The nanobody covered a patch of helix, strand and loop in the C-terminal half of an anti-anti-sigma factor from Nonomuraea pusilla, where hydrophobic side chains lay among charged ones. All structures and outcomes here were computational predictions, with nothing measured.

Target: MTAAGAGRRGAPAGTAPSCHLLHADDLVRVTCTRGSGPSVVRLAGEVDASNAAEVGRALARARQIDELIVLDAAGLAFVDVAGVRTLARFCREGWTRLDNVPPRMMRLLRVLNWPLV

Starting nanobody: QVQLVESGGGLVQAGDSLRLSCAASGRTEDLPALGWFRQALGKEREFVAVIFRNGGYTYYTDSVKGRFTISRDNAKNTVYLQMNSLKPEDTAVYYCARVLLIINSGGGILVNYDYWGQGTQVTVSS

Folding the sequences together gives this model.
């Protein structure tokens, strides 16, 4: 296996605090955890048209730090079409693994008409 | 643009091993994740495995875990699929493709991908 060296990204282990807040409002909290693997961005709360733009900007900031992002949606209690469109744009503009997708979000993602297997 | 060329397929017996290669050329900096997919006769194409360029992540469909290993040689712009303990159920045309998004939705993995090669046939006889 030749997965050495130059392709590694992420925060060095054992340095500055590994978790910080990217965005918070009355509806949603967006946090980023860095460690030995890719940065994990967590969404907790609700994303809709009223905050989707701010959430998108927070996600873009996380992308500037790490090219490979795990976006964890386990805490996403609600999302509408505007929210899904913003999250989907973020996922297509970089290299993303999207974890713990709620059923409502999955239904809305299908309107993006992407080839999935 | 990017071109992907698969090779290494063949006819083998159950229990045998094969190694598939996916050689990439062109704008290889646009290949952050590469994956293997397969399509058996009369069935839909299914995800097999993926590896990210940074070496931090590999993911496998359940039916191949423990038997298949994906690896990547960035200096050669080549991704390999080592297939051990092959079964007749592994018979398919195997395709390499760029992976754009992995969705882990609790019940399985969905993978968004684009452009792929012509494929390489793997046939496993009983």
């Amino acid at each position: 296996m030749t997965a050495a060296g130059a392709g590694r990204r992420g925060a060095p282990a054992g340095t500055a605090p590994s978790c910080h807040l990217l965005h918070a409002d009355d509806l949603v909290r967006v946090t980023c955890t860095r460690g030995s693997g890719p940065s994990v961005v967590r969404l907790a709360g609700e994303v809709d048209a009223s905050n989707a733009a701010e959430v998108g900007r927070a996600l873009a900031r996380a992308r500037q730090i790490d090219e490979l992002i795990v976006l964890d949606a386990a805490g996403l209690a609600f999302v509408d079409v505007a929210g899904v469109r913003t999250l989907a744009r973020f996922c297509r503009e970089g290299w993303t693994r999207l974890d713990n997708v709620p059923p409502r979000m999955m239904r809305l993602l299908r309107v993006l008409n992407w080839p999935l297997v | 643009q990017v071109q992907l060329v698969e090779s290494g397929g063949g006819l083998v017996q159950a229990g045998d091993s094969l190694r598939l290669s996916c050689a990439a050329s062109g704008r290889t900096e646009d290949l952050p994740a590469l994956g293997w997919f397969r399509q058996a006769l009369g069935k839909e194409r299914e995800f097999v495995a993926v590896i990210f360029r940074n070496g931090g992540y590999t993911y496998y469909t359940d039916s191949v875990k423990g038997r298949f290993t994906i690896s990547r040689d960035n200096a050669k712009n080549t991704v390999y699929l080592q297939m051990n303990s092959l079964k007749p159920e592994d018979t398919a045309v195997y395709y390499c493709a760029r992976v754009l998004l992995i969705i882990n939705s609790g019940g399985g993995i969905l993978v968004n991908y684009d452009y792929w090669g012509q494929g390489t046939q793997v046939t496993v006889s009983s």

Numbering runs sequentially along each chain, not by an antibody scheme. Residues belong to the binder unless marked as the target's.

## Step 1: A33->K and N112->T

A33 in CDR1 grazed target W95, while N112 in CDR3 packed against target W114 and hydrogen-bonded to the target's P115 backbone. The pair ranked better and became the current lead. K33 hydrogen-bonded to the backbone of target C91 and G94, whereas T112 only brushed target P115. Lysine plausibly capped the helix end, though neither edit was tested alone.

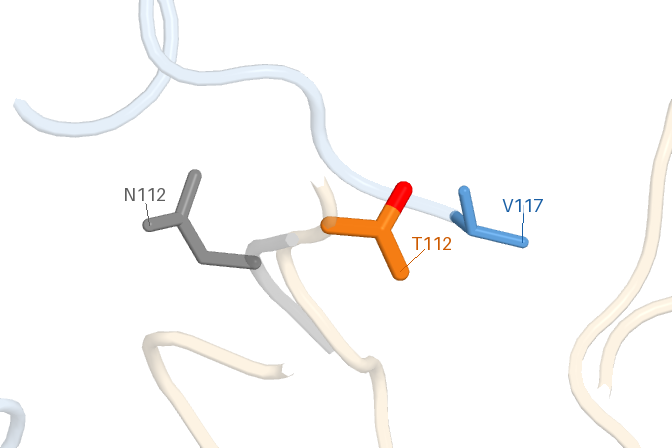
N112->T near target V117, with the old binder laid onto the new pose (old side chain gray, new orange, target blue). The close-ups each come from a single predicted structure, whose polar contacts are dashed; the text counts only contacts that most of the models share.

## Step 2: F52->S

F52 in CDR2 lay against target W95. Serine outperformed it in silico and was carried forward. It kept that contact, so the smaller side chain may have eased crowding.

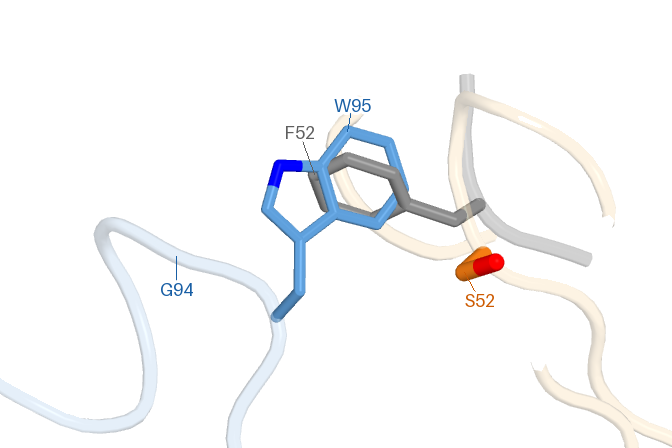
F52->S beside target G94 and W95.

## Step 3: K33->L and G56->P

K33 supplied the backbone hydrogen bonds, and G56 in CDR2 had no steady contact. The variant ranked far worse, with no reliable pose. Leucine's side chain cannot donate hydrogen bonds and proline restricts the backbone, so either could have been responsible.

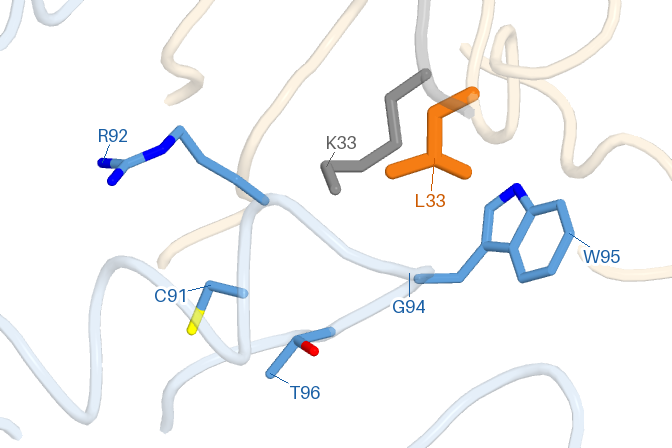
K33->L near target C91, G94 and W95.

## Step 4: L100->Q and L101->W

In CDR3, L100 rested on target R92, and L101 on target A88, C91 and W114. This pair underperformed badly in silico, and no trustworthy complex emerged. Tryptophan may have been too large, or glutamine too polar, for this stretch.

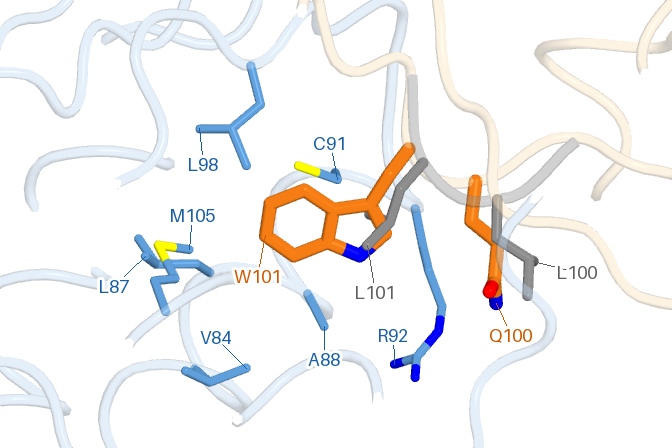
L100->Q and L101->W near target A88, C91, R92 and L98.

## Step 5: P32->V and L110->R

Both old residues made only glancing contacts: P32 in CDR1 with target R92 and G94, and L110 in CDR3 with target M106 and V117. Together the edits ranked better, giving a new lead. V32 packed against target E93 and G94, and R110 against target L116 and V117. Firmer packing at either site could have helped, despite R98 now approaching the like-charged target R92.

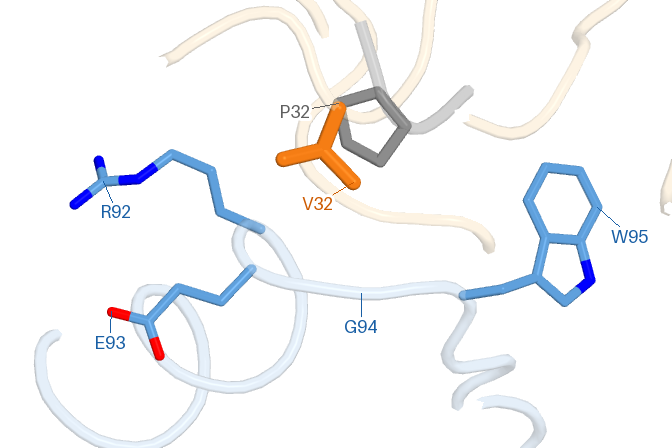
P32->V beside target R92, E93 and G94.

## Step 6: S52->N and Y59->S

Both CDR2 residues contacted target W95, and Y59 also hydrogen-bonded to target R97. The result ranked far below the current lead. N52 kept its contact, but S59 lost the bond and hardly reached the tryptophan, making the missing tyrosine the likelier cause.

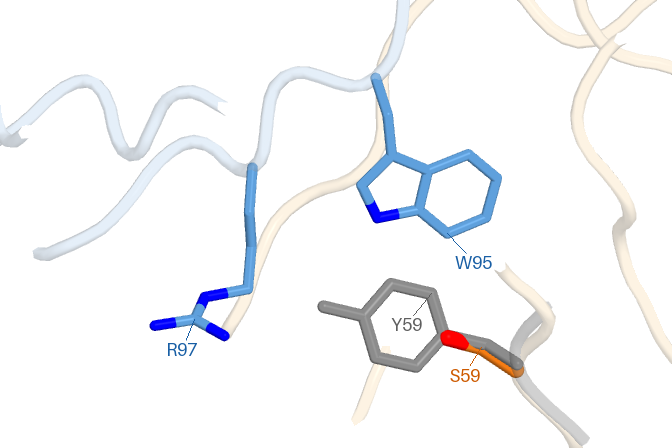
Y59->S beside target W95 and R97.

## Step 7: I102->Y

I102 in CDR3 packed against target W95 and R97 and formed a backbone hydrogen bond with target L98. Tyrosine ranked far worse. It retained those contacts, but Y59 lost its hold on target W95 and R97, suggesting that the larger ring displaced its neighbor.

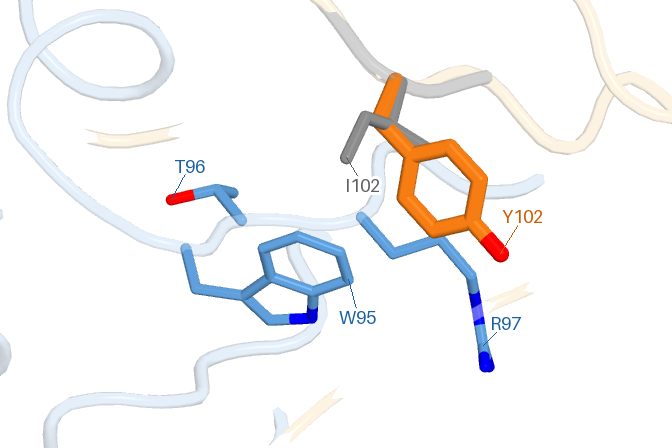
I102->Y along target W95, T96 and R97.

## Step 8: V50->I and N54->D

In CDR2, V50 touched target W95 and N54 skimmed target E67. The ranking was essentially unchanged, and the lead stayed. I50 preserved the packing, while D54 put a negative charge near target E67 and Y59 lost its hydrogen bond. The contacts did not explain why this cost so little.

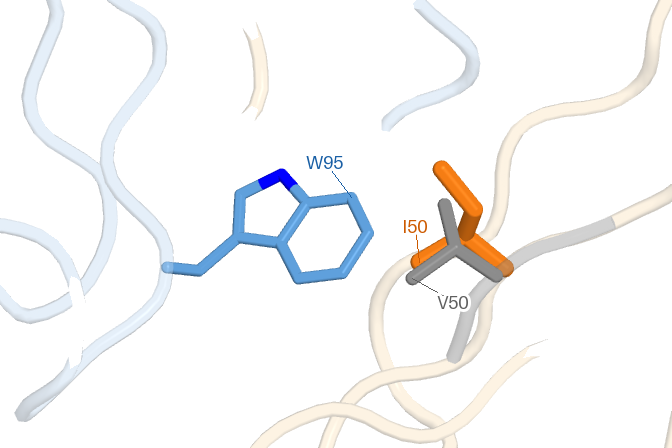
V50->I against target W95.

## Step 9: N104->D and T112->N

N104 in CDR3 lay on target R97 and bonded backbone-to-backbone with target L98. T112 by now packed against target W114, P115 and L116. The variant underperformed in silico. D104 kept its contacts but sat near the like-charged target D99, and N112 regained its original bond while losing target L116. Repulsion, thinner packing or both may have hurt.

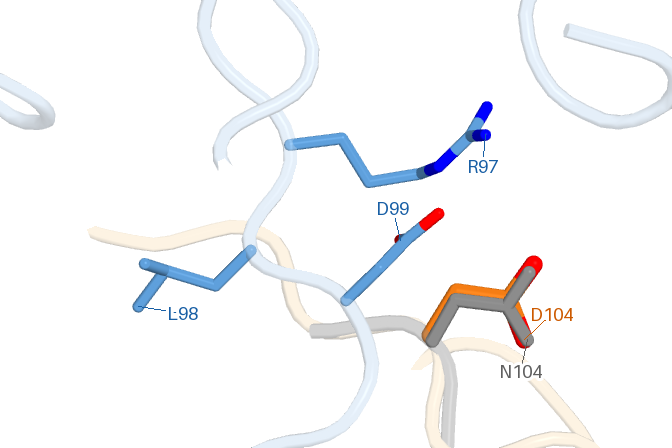
N104->D beside target R97, L98 and D99.

## Step 10: L100->I

L100 now spanned target R92 and W114. Isoleucine ranked about level and was not adopted. It kept only the tryptophan contact, a loss perhaps offset by a new backbone bond between Y113 and target P115.

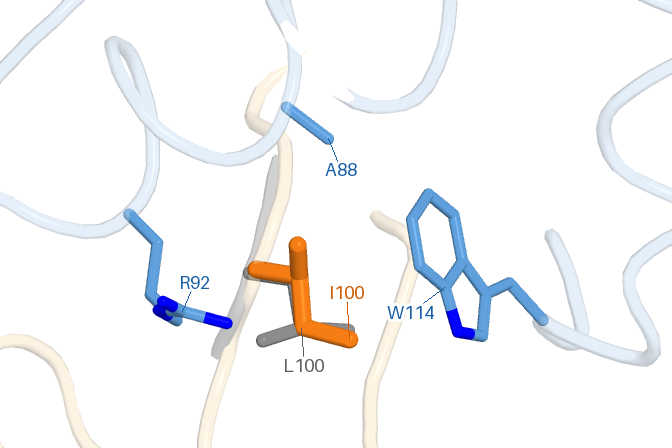
L100->I among target A88, R92 and W114.

## Step 11: K33->A and T112->D

K33 bonded to target C91 and G94 and leaned on target W95, while T112 covered target W114 through L116. These edits ranked much worse and left the pose uncertain. Alanine removed the lysine's bonds, and aspartate brought charge to a hydrophobic patch. Their effects could not be separated.

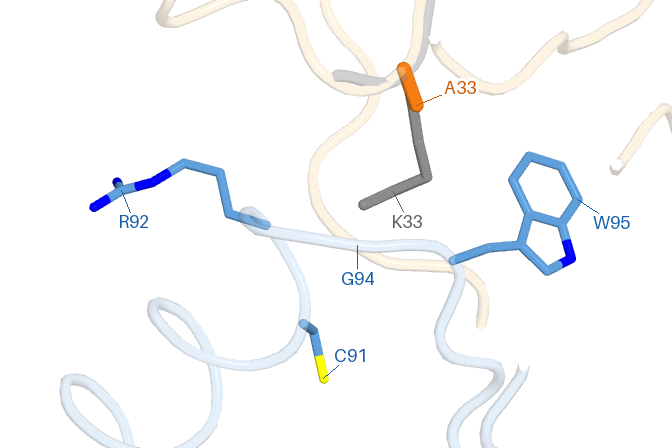
K33->A near target C91, G94 and W95, with the variant laid onto the earlier design's pose.

## Step 12: S52->F

S52 sat against target W95. Restoring phenylalanine ranked worse. The ring still touched the tryptophan, so, as in step 2, extra bulk seemed to be a burden here.

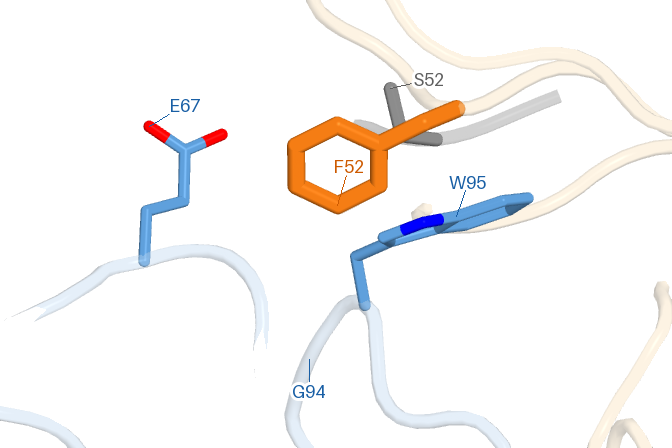
S52->F near target E67, G94 and W95.

## Step 13: N104->I and T112->R

N104 lay along target R97 and L98, and T112 along target W114 through L116. In silico, the combination underperformed by a wide margin and gave no dependable pose. Isoleucine may have suited its polar surroundings poorly, or arginine may have been too long for threonine's place.

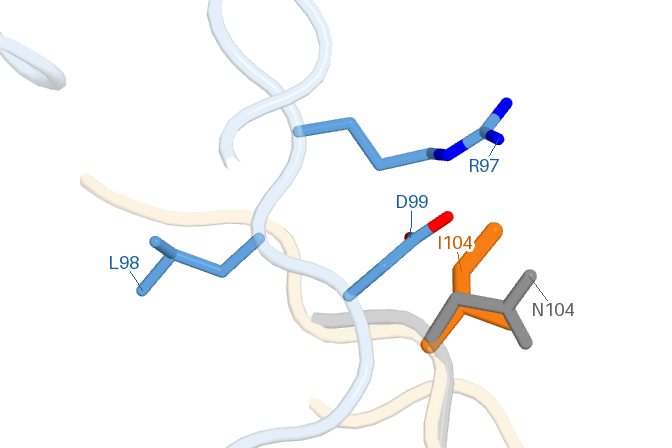
N104->I near target R97, L98 and D99.

## Step 14: N104->V

This edit changed only the asparagine contacting target R97 and L98. It ranked far worse. Valine kept both contacts, leaving the drop largely unexplained, although R110 now neighbored the like-charged target R110. A preference for a neutral, polar side chain would fit all three substitutions here.

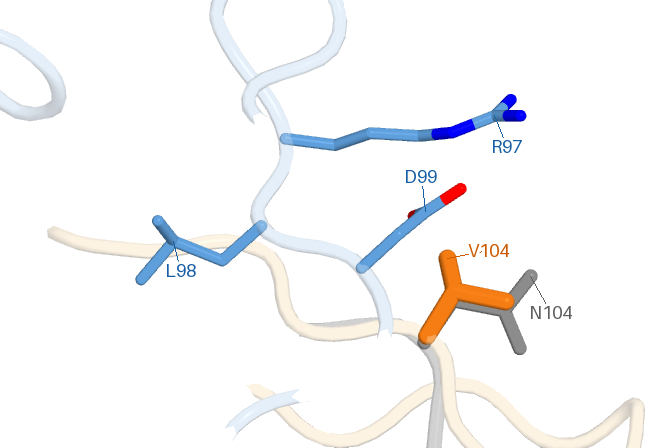
N104->V beside target R97, L98 and D99.

## Step 15: V50->Y and L100->I

V50 contacted target W95, and L100 target R92 and W114. The pair fell far down the ranking. Y50 still met target W95, but Y59 no longer did, and I100 kept only target R92. Since L100->I alone had been neutral, crowding by Y50 was the likelier cause.

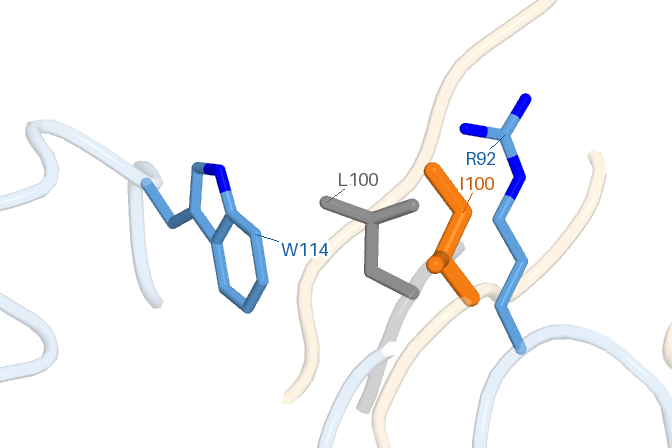
L100->I beside target R92 and W114.

## Step 16: I51->G and Y113->F

I51 in CDR2 made marginal contact with target W95, and Y113 in CDR3 packed against target P115 and V117. The variant outperformed the current lead in silico and replaced it. G51 remained marginal and F113 retained only target V117, but R98 and L100 gained packing on target R92 and A88, respectively. The binder may have settled closer to that helix, through either edit or both.

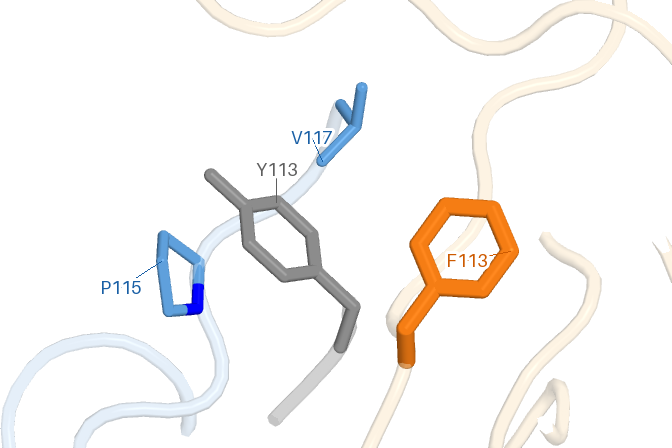
Y113->F beside target P115 and V117.

## Step 17: Y57->L and S105->R

Y57 in CDR2 covered target E67, L68 and W95, while S105 in CDR3 had no consistent partner. This design ranked much worse. R105 reached target M106, but L57 held only target W95, and V32 and V50 each lost a contact. Losing the broad aromatic face probably mattered, though arginine may have contributed.

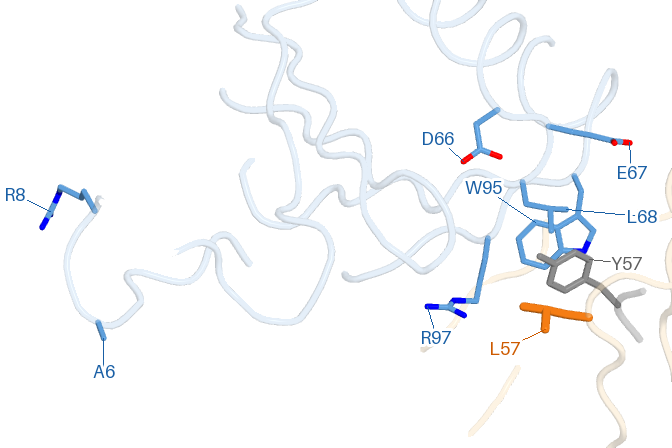
Y57->L near target E67, L68 and W95.

## What the predictions favored

The best design came from step 16. It carried P32->V, A33->K, I51->G, F52->S, L110->R, N112->T and Y113->F, ranked far better than the start, and had a confidently predicted interface.

Final nanobody: QVQLVESGGGLVQAGDSLRLSCAASGRTEDLVKLGWFRQALGKEREFVAVGSRNGGYTYYTDSVKGRFTISRDNAKNTVYLQMNSLKPEDTAVYYCARVLLIINSGGGIRVTFDYWGQGTQVTVSS

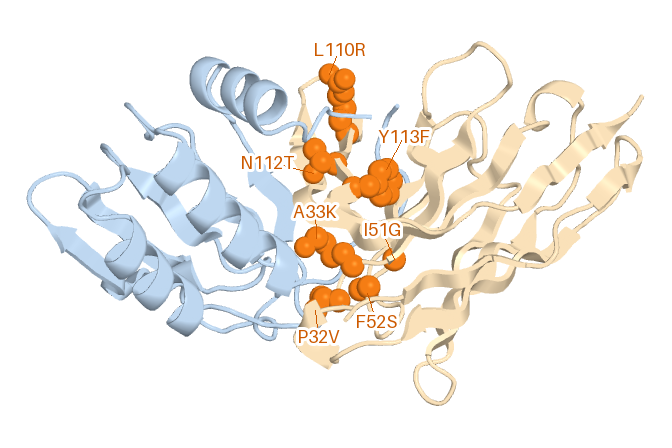
The final complex, with the target pale blue, the binder pale orange and side chains that differ from the start as orange spheres.

Around target W95, the predictions favored compact residues at 50 and 52, tyrosines at 57 and 59, and K33 reaching the backbone of target C91 and G94. Nearby, R53 formed a salt bridge with target D66.

In CDR3, they favored medium aliphatic side chains at 100 to 103, against the target's helix and strand, with I102 and N104 bonding to the target's L98 backbone. R110, V111, T112 and F113 gripped the target's hydrophobic tail. Many of these preferences rested on paired edits or contacts alone.

The clearest things to avoid were aromatic bulk at 52 or 102 and valine at 104. Paired edits also argued against a ring at 50 or 101, charge at 112, and giving up K33, Y57 or Y59.